# Substitutions in a minibinder against a DUF4365 domain-containing protein

The target was a DUF4365 domain-containing protein from Actinomycetota.

Target sequence: MMELLQRGYVTSVAATAGCTTEVIQNDSWGIDVQFVRPPVSATQCESMLWAQLKSTTQHTPDPQKEFFSYQFTKRQYFDHMVKYRTTGPKAVLIVMTVPQNQLEWTEVGHSGLFTKRACYWVHLEGETSEADRPTVRIPTKNIFDASALTEILDKLDRGESLRE

Starting binder sequence: NKEEYKELKETMNINGKELTVKVLVSENEDEDIIEEAMEKILKLMKKFVKDNKSDDDDDAELKRLIKRVIWRLYRRFWRFKKEMREIRQ

Predicted structure:
């Protein structure tokens, strides 16, 4: 059920950024979605980003701290995120923090839909770990919203790194 | 249940010359195997571009055309996997 909540979150963010979302769910590759931004002119090609989607109920990151930790449940998910991709799009990890009580996941009023709590993103290309369940650090500033997705795609279009 | 395969195909045109690239993929193909196939296609497309570009062609535009073909092949692969997942459910 948390997976559905997160898909709704990222699809809404992508739409706000002018991007389509194709939900894939591929356990063997660890890629759950691809975001596609159509070109703005005939001389440009599509911008594309792959993402692994994970969720947690364990805690909300402290905005006063630079990072919070996420532990992968399986080594293979980490391996797909750290992989150098030479032909395909880059891939990011997106972690959603979710309330334990499912009734608190959304609030709806005349002003809109509020989905709790937030998605955070990180690019892990080139990271290493010896652990069977690697832990990674996610910048607390990396809230996944429409401006973040736009900036990610713009950096990738310019050949710039997404690294902290 | 037999594992299904699909041929992914794209076409590239440079100065009136056409290249068709093809890759045969299974529904359960490993990412590393797909990436190896795409690297082989990239090499073929780079050679095709080198052999058929004119001195007046913009190298950045030609690199963009190559990337477009590769990423369209990846999108076709994901569509194939989605179709197979729906059939098997």
């Amino acid at each position: 059920m948390m997976e559905l909540l997160q898909r709704g979150y990222v699809t809404s963010v992508a739409a706000t950024a002018g991007c389509t979302t194709e939900v894939i769910q591929n356990d063997s590759w660890g890629i759950d979605v691809q975001f596609v931004r159509p070109p703005v002119s005939a001389t440009q090609c599509e911008s594309m980003l792959w993402a692994q989607l994970k969720s947690t109920t364990q805690h909300t990151p402290d905005p006063q701290k630079e990072f919070f930790s996420y532990q992968f449940t399986k080594r293979q998910y980490f391996d797909h995120m750290v992989k150098y991709r030479t032909t395909g799009p880059k891939a990011v990890l997106i972690v959603m923090t979710v309330p334990q009580n499912q009734l608190e996941w959304t609030e709806v009023g005349h002003s809109g839909l509020f989905t709790k709590r937030a998605c955070y993103w990180v690019h892990l290309e080139g990271e290493t770990s010896e652990a069977d369940r690697p832990t990674v650090r996610i910048p607390t500033k990396n809230i996944f919203d429409a401006s973040a997705l736009t900036e990610i795609l713009d950096k990738l279009d310019r050949g710039e790194s997404l690294r902290e | 249940n037999k594992e299904e395969y699909k041929e992914l195909k794209e076409t590239m045109n440079i100065n009136g010359k056409e290249l068709t690239v093809k890759v045969l993929v299974s529904e359960n193909e490993d990412e590393d195997i797909i990436e190896e196939a795409m690297e082989k296609i990239l090499k073929l497309m780079k050679k095709f571009v080198k052999d058929n570009k004119s001195d007046d062609d913009d190298d950045a535009e030609l690199k963009r055309l190559i990337k477009r073909v590769i990423w369209r092949l990846y999108r076709r692969f994901w569509r194939f996997k989605k179709e197979m997942r729906e059939i098997r459910q």

All structures and binding effects described here were computed, and none was measured experimentally.

## Mutant 1: E35D + R75A

In the starting binder, Glu35 (first helix) formed a salt bridge with target Lys83, and Arg75 (second helix) lay against target Val36 and Met48. The pair was predicted to disfavor complex formation strongly, and the starting design remained the incumbent. No reliable binding pose emerged. Truncating Arg75 may have removed useful packing, but the substitutions were not tested separately.

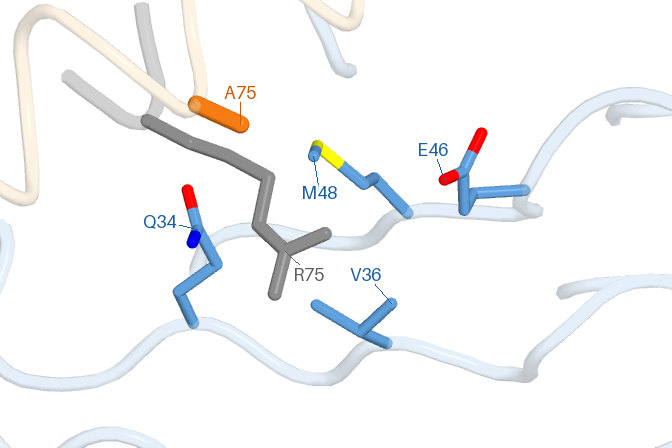
R75A near target Gln34, Val36, Glu46 and Met48, with the old side chain gray, the new one orange and target residues blue. Throughout, dashed lines are the polar contacts of just the one model drawn; some don't hold up in repeat predictions, and the text doesn't count them.

## Mutant 2: K67Y + R85L

On the binder's second helix, Lys67 grazed target Cys45, while Arg85 rested on target Gln25 and hydrogen-bonded to its backbone. With these substitutions, predicted affinity fell sharply, and both were discarded. The complex could not be modelled with confidence. A leucine side chain cannot donate a hydrogen bond, which may have contributed.

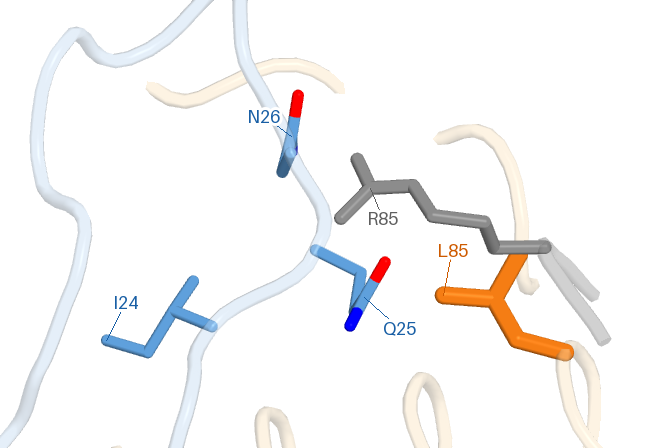
R85L near target Ile24, Gln25 and Asn26.

## Mutant 3: F77Y

Binder Phe77, on the second helix, lay against target Trp29. Introducing F77Y greatly improved predicted binding, and this mutant became the incumbent. Tyr77 kept the aromatic contact, while binder Glu35 and Trp71 gained hydrogen bonds to the backbone of target Thr87 and Glu46, respectively. A few other contacts lapsed. The added hydroxyl had no evident partner, so local contacts did not explain the gain.

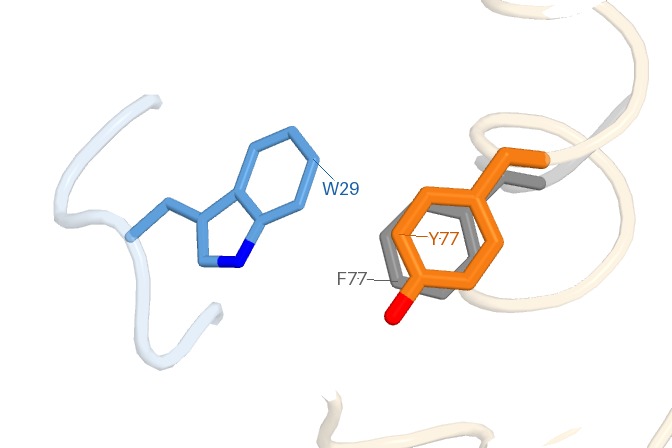
F77Y beside target Trp29.

## Mutant 4: E35D + K82Y

In the incumbent, Glu35 hydrogen-bonded to the target loop at Thr86 and Thr87, and second-helix Lys82 touched target Ile24. The mutant was expected to bind far less avidly and was dropped. Its placement on the target was uncertain. The recurrence of E35D cast suspicion on aspartate, although Tyr82 could also have been responsible.

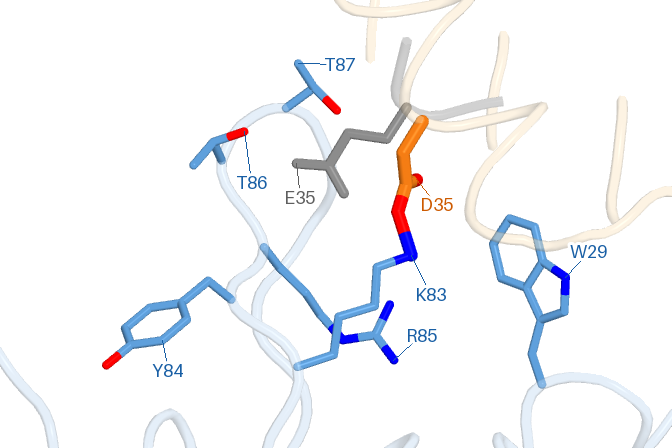
E35D near target Trp29 and the Lys83–Thr87 loop.

## Mutant 5: E35D + W78M

Binder Glu35 engaged the same threonines, while second-helix Trp78 covered target Glu22, Ile24, Ile31, Val33, Gln34 and Trp50. The pair rendered the binder much less potent in the prediction and was not retained. Asp35 formed a salt bridge with target Lys83 in place of the threonine bonds, and Met78 contacted target Ile24, Asn26, Trp29, Ile31 and Trp50. Both new residues thus found partners, leaving the cause unclear.

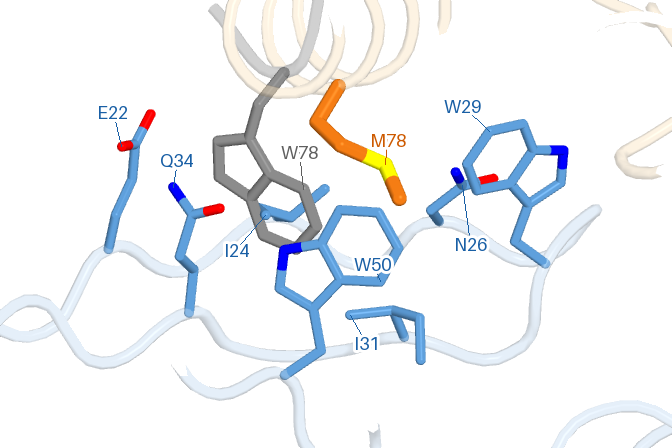
W78M among target Glu22, Ile24, Asn26, Trp29, Ile31, Gln34 and Trp50.

## Mutant 6: R64N + W78M

Binder Arg64, on the second helix, hydrogen-bonded to the backbone of target Thr43, and Trp78 occupied the largely hydrophobic patch around target Ile24 and Trp50. Relative to the incumbent, the pair made the modelled interaction stronger, and both substitutions were carried forward. Asn64 only brushed target Thr43, Gln44 and Cys45, while Met78 sat as in mutant 5. Flexible, nonpolar methionine therefore appeared compatible with the patch. The opposite outcomes could reflect harm from Asp35, help from Asn64, or both.

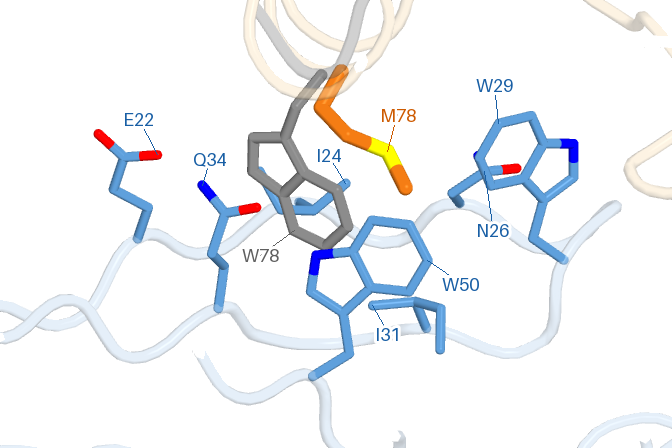
W78M with target Glu22, Ile24, Asn26, Trp29, Ile31, Gln34 and Trp50.

## Mutant 7: Y74W + K82Y

Second-helix Tyr74 nestled against target Trp29, Trp50, Thr87 and Gly88 and hydrogen-bonded to Thr87. Binder Lys82 skimmed target Val23. The substitutions were predicted to disfavor complex formation, and the incumbent stood. Trp74 kept the tyrosine's partners and added target Pro89, while Tyr82 spread over target Val23, Ile24 and Gln25. However, the backbone hydrogen bond between binder Glu29 and target Trp29 disappeared, suggesting that the larger rings disturbed the fit elsewhere.

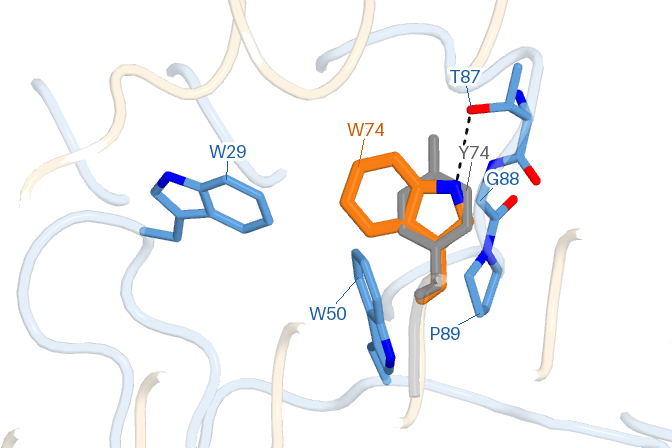
Y74W among target Trp29, Trp50, Thr87, Gly88 and Pro89.

## Mutant 8: N28R + R75N

Binder Asn28, in a loop, lightly touched target Ser28. Binder Arg75 now formed salt bridges with target Glu22 and Glu46 and lay against Met48. When the pair was put into the binder, computed affinity dropped steeply, so neither was kept. Arg28 found no stable partner, and Asn75 only hydrogen-bonded to target Gln34. Together with mutant 1, this suggested that position 75 needed a long, positively charged side chain, though neither mutant isolated the effect.

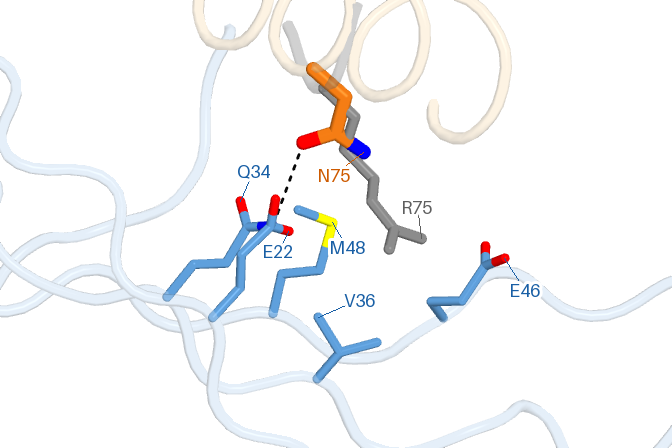
R75N near target Glu22, Gln34, Val36, Glu46 and Met48.

## Mutant 9: E35A + W71L

Binder Glu35 engaged target Lys83 and Thr86. Second-helix Trp71 covered target Ser47, Met48 and Pro89 and hydrogen-bonded to the Thr87 backbone. Introducing the pair greatly weakened predicted binding, and the incumbent was unchanged. Ala35 scarcely reached target Thr87, and Leu71 retained only Pro89. Leucine lacks the indole's broad face and hydrogen-bond donor, a plausible cause, although Ala35 may have contributed.

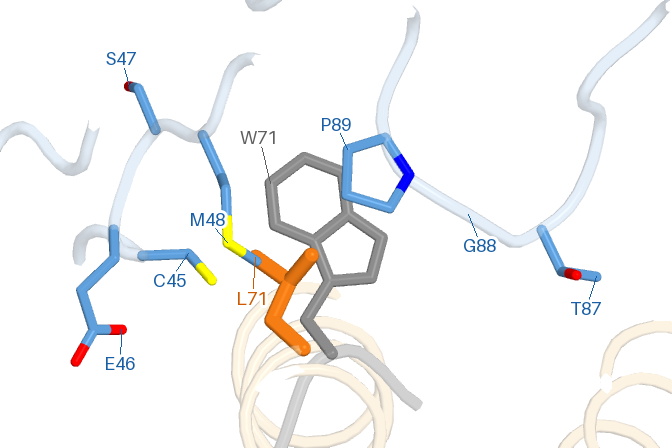
W71L near target Cys45–Met48 and Thr87–Pro89.

## Mutant 10: I34V + K81H

First-helix Ile34 leaned on target Trp29, and second-helix Lys81 on target Asn26. The mutant was expected to bind more avidly and replaced the incumbent. Val34 and His81 kept the same partners. Binder Asn64 gained a hydrogen bond to the target Thr43 backbone, and binder Trp71 and Tyr74 reached target Glu46 and Pro89, respectively, while Glu35 released target Thr86. The shorter side chains may have let the helices settle differently, but neither could be credited alone.

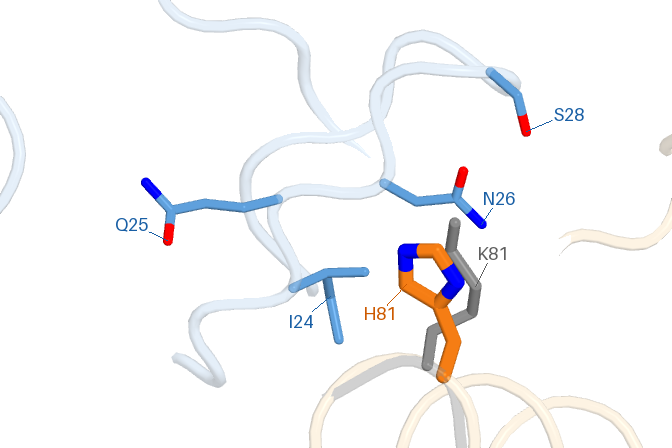
K81H near target Ile24, Gln25, Asn26 and Ser28.

## Mutant 11: E61R + Y77F

Second-helix Glu61 touched target Thr43, and binder Tyr77 lay against target Trp29. The pair left predicted potency about the same and was not adopted. Both new residues preserved those contacts, though binder Asn64 lost its hydrogen bond. Despite mutant 3, the hydroxyl at position 77 appeared dispensable here, unless Arg61 compensated for its loss.

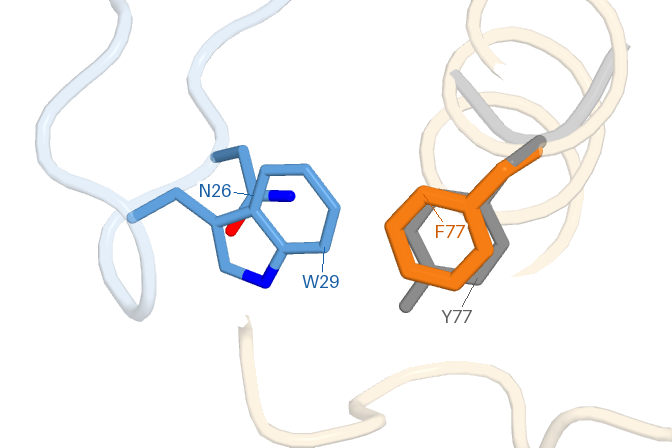
Y77F beside target Asn26 and Trp29.

## Mutant 12: R68Q + M78R

Second-helix Arg68 hydrogen-bonded to the backbone of target Ala42 and Gln44 and rested on Cys45. Binder Met78 contacted target Ile24, Trp29 and Trp50. Relative to the incumbent, the modelled interaction became much weaker, and the pair was set aside. Gln68 kept only target Cys45, while Arg78 lost target Trp29. Forfeiting the backbone bonds and placing a charge in a hydrophobic patch could each have been costly.

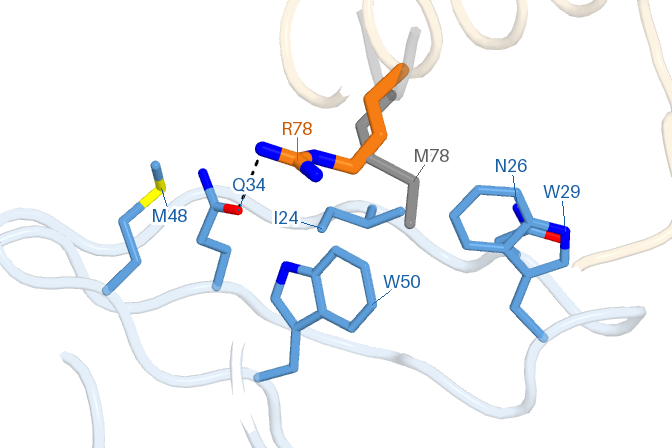
M78R among target Ile24, Asn26, Trp29, Gln34, Met48 and Trp50.

## Mutant 13: E35V

Binder Glu35 formed a salt bridge with target Lys83. E35V was predicted to leave complex formation essentially unaffected, and glutamate was retained. Val35 made only glancing contact with target Thr87, but binder Glu31 gained a salt bridge to Lys83, possibly compensating. Glu35 thus appeared replaceable, so losing its contacts seemed insufficient to explain the earlier aspartate and alanine mutants.

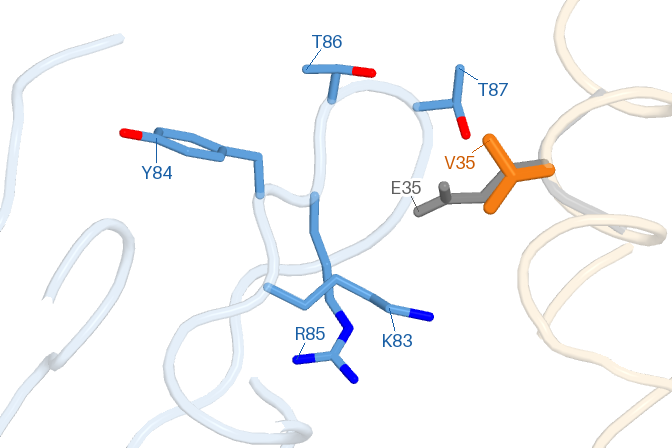
E35V beside the target Lys83–Thr87 loop.

## Mutant 14: E39K + N64Y

First-helix Glu39 touched target Thr87, and binder Asn64 hydrogen-bonded to the target Thr43 backbone. With both substitutions in place, predicted affinity roughly held, and the incumbent stayed. Lys39 grazed target Thr86 and Thr87. Tyr64 bonded to the target Ala42 backbone and lay along Thr43, Gln44 and Cys45. These loop-facing positions seemed tolerant, although opposing effects could have cancelled.

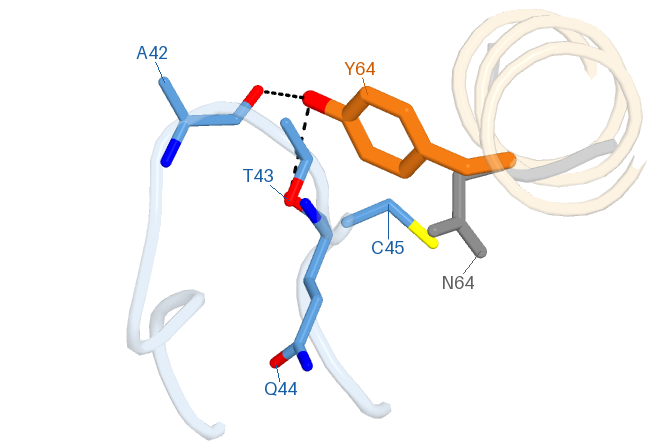
N64Y beside target Ala42, Thr43, Gln44 and Cys45.

## Mutant 15: E61R + Y77W

Binder Glu61 and Tyr77 contacted target Thr43 and Trp29, respectively. Introducing the pair weakened computed binding, and it was not kept. Arg61 still touched Thr43, and Trp77 added target Asn26 to its Trp29 contact. Because mutant 11 differed only in having Phe77, the decline pointed to tryptophan, perhaps too bulky for this site.

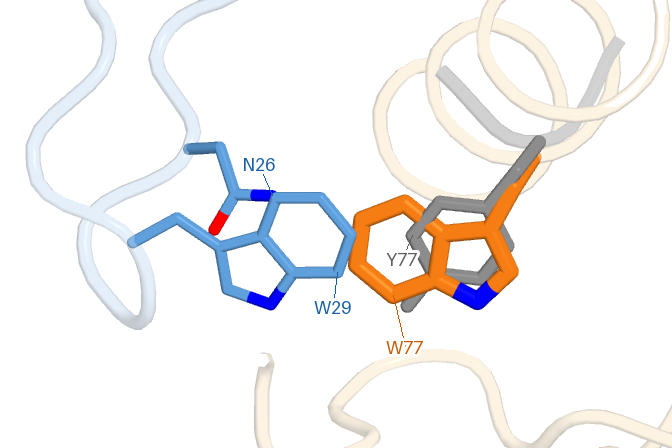
Y77W beside target Asn26 and Trp29.

## Final design and target preferences

The best design was mutant 10, carrying I34V + R64N + F77Y + W78M + K81H. It was predicted to bind far better than the starting design, with a confidently modelled interface.

Final binder sequence: NKEEYKELKETMNINGKELTVKVLVSENEDEDIVEEAMEKILKLMKKFVKDNKSDDDDDAELKNLIKRVIWRLYRRYMRFHKEMREIRQ

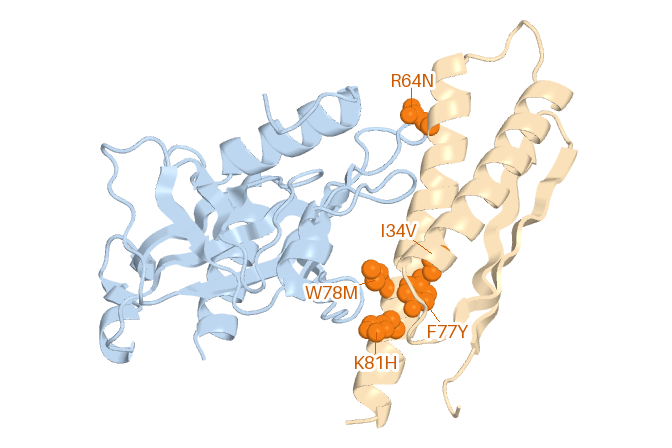
The final complex, with the target pale blue, the binder pale orange and side chains that differ from the start as orange spheres.

The predictions favored an interface carried by the binder's second helix. Its core comprised a broad aromatic, Trp71, against target Met48 and Pro89; Tyr74 against target Trp29, Trp50 and Thr87; and nonpolar Met78 against target Ile24, Trp29 and Trp50. Position 77 suited tyrosine, or phenylalanine in the later background, beside target Trp29. Long, basic side chains appeared preferred around this core, with Arg75 reaching target Glu22 and Glu46, and Arg68 and Arg85 bonding to target loop backbones. Compact Val34 and His81 were favored together, while positions 39, 61 and 64 seemed permissive and position 35 accepted valine.

The predictions argued against Asp35, Trp77, added bulk at positions 74 and 82, a charge at 78, and shortening residues 68, 71, 75 or 85. Most of these cautions rested on paired substitutions, so individual blame remained uncertain.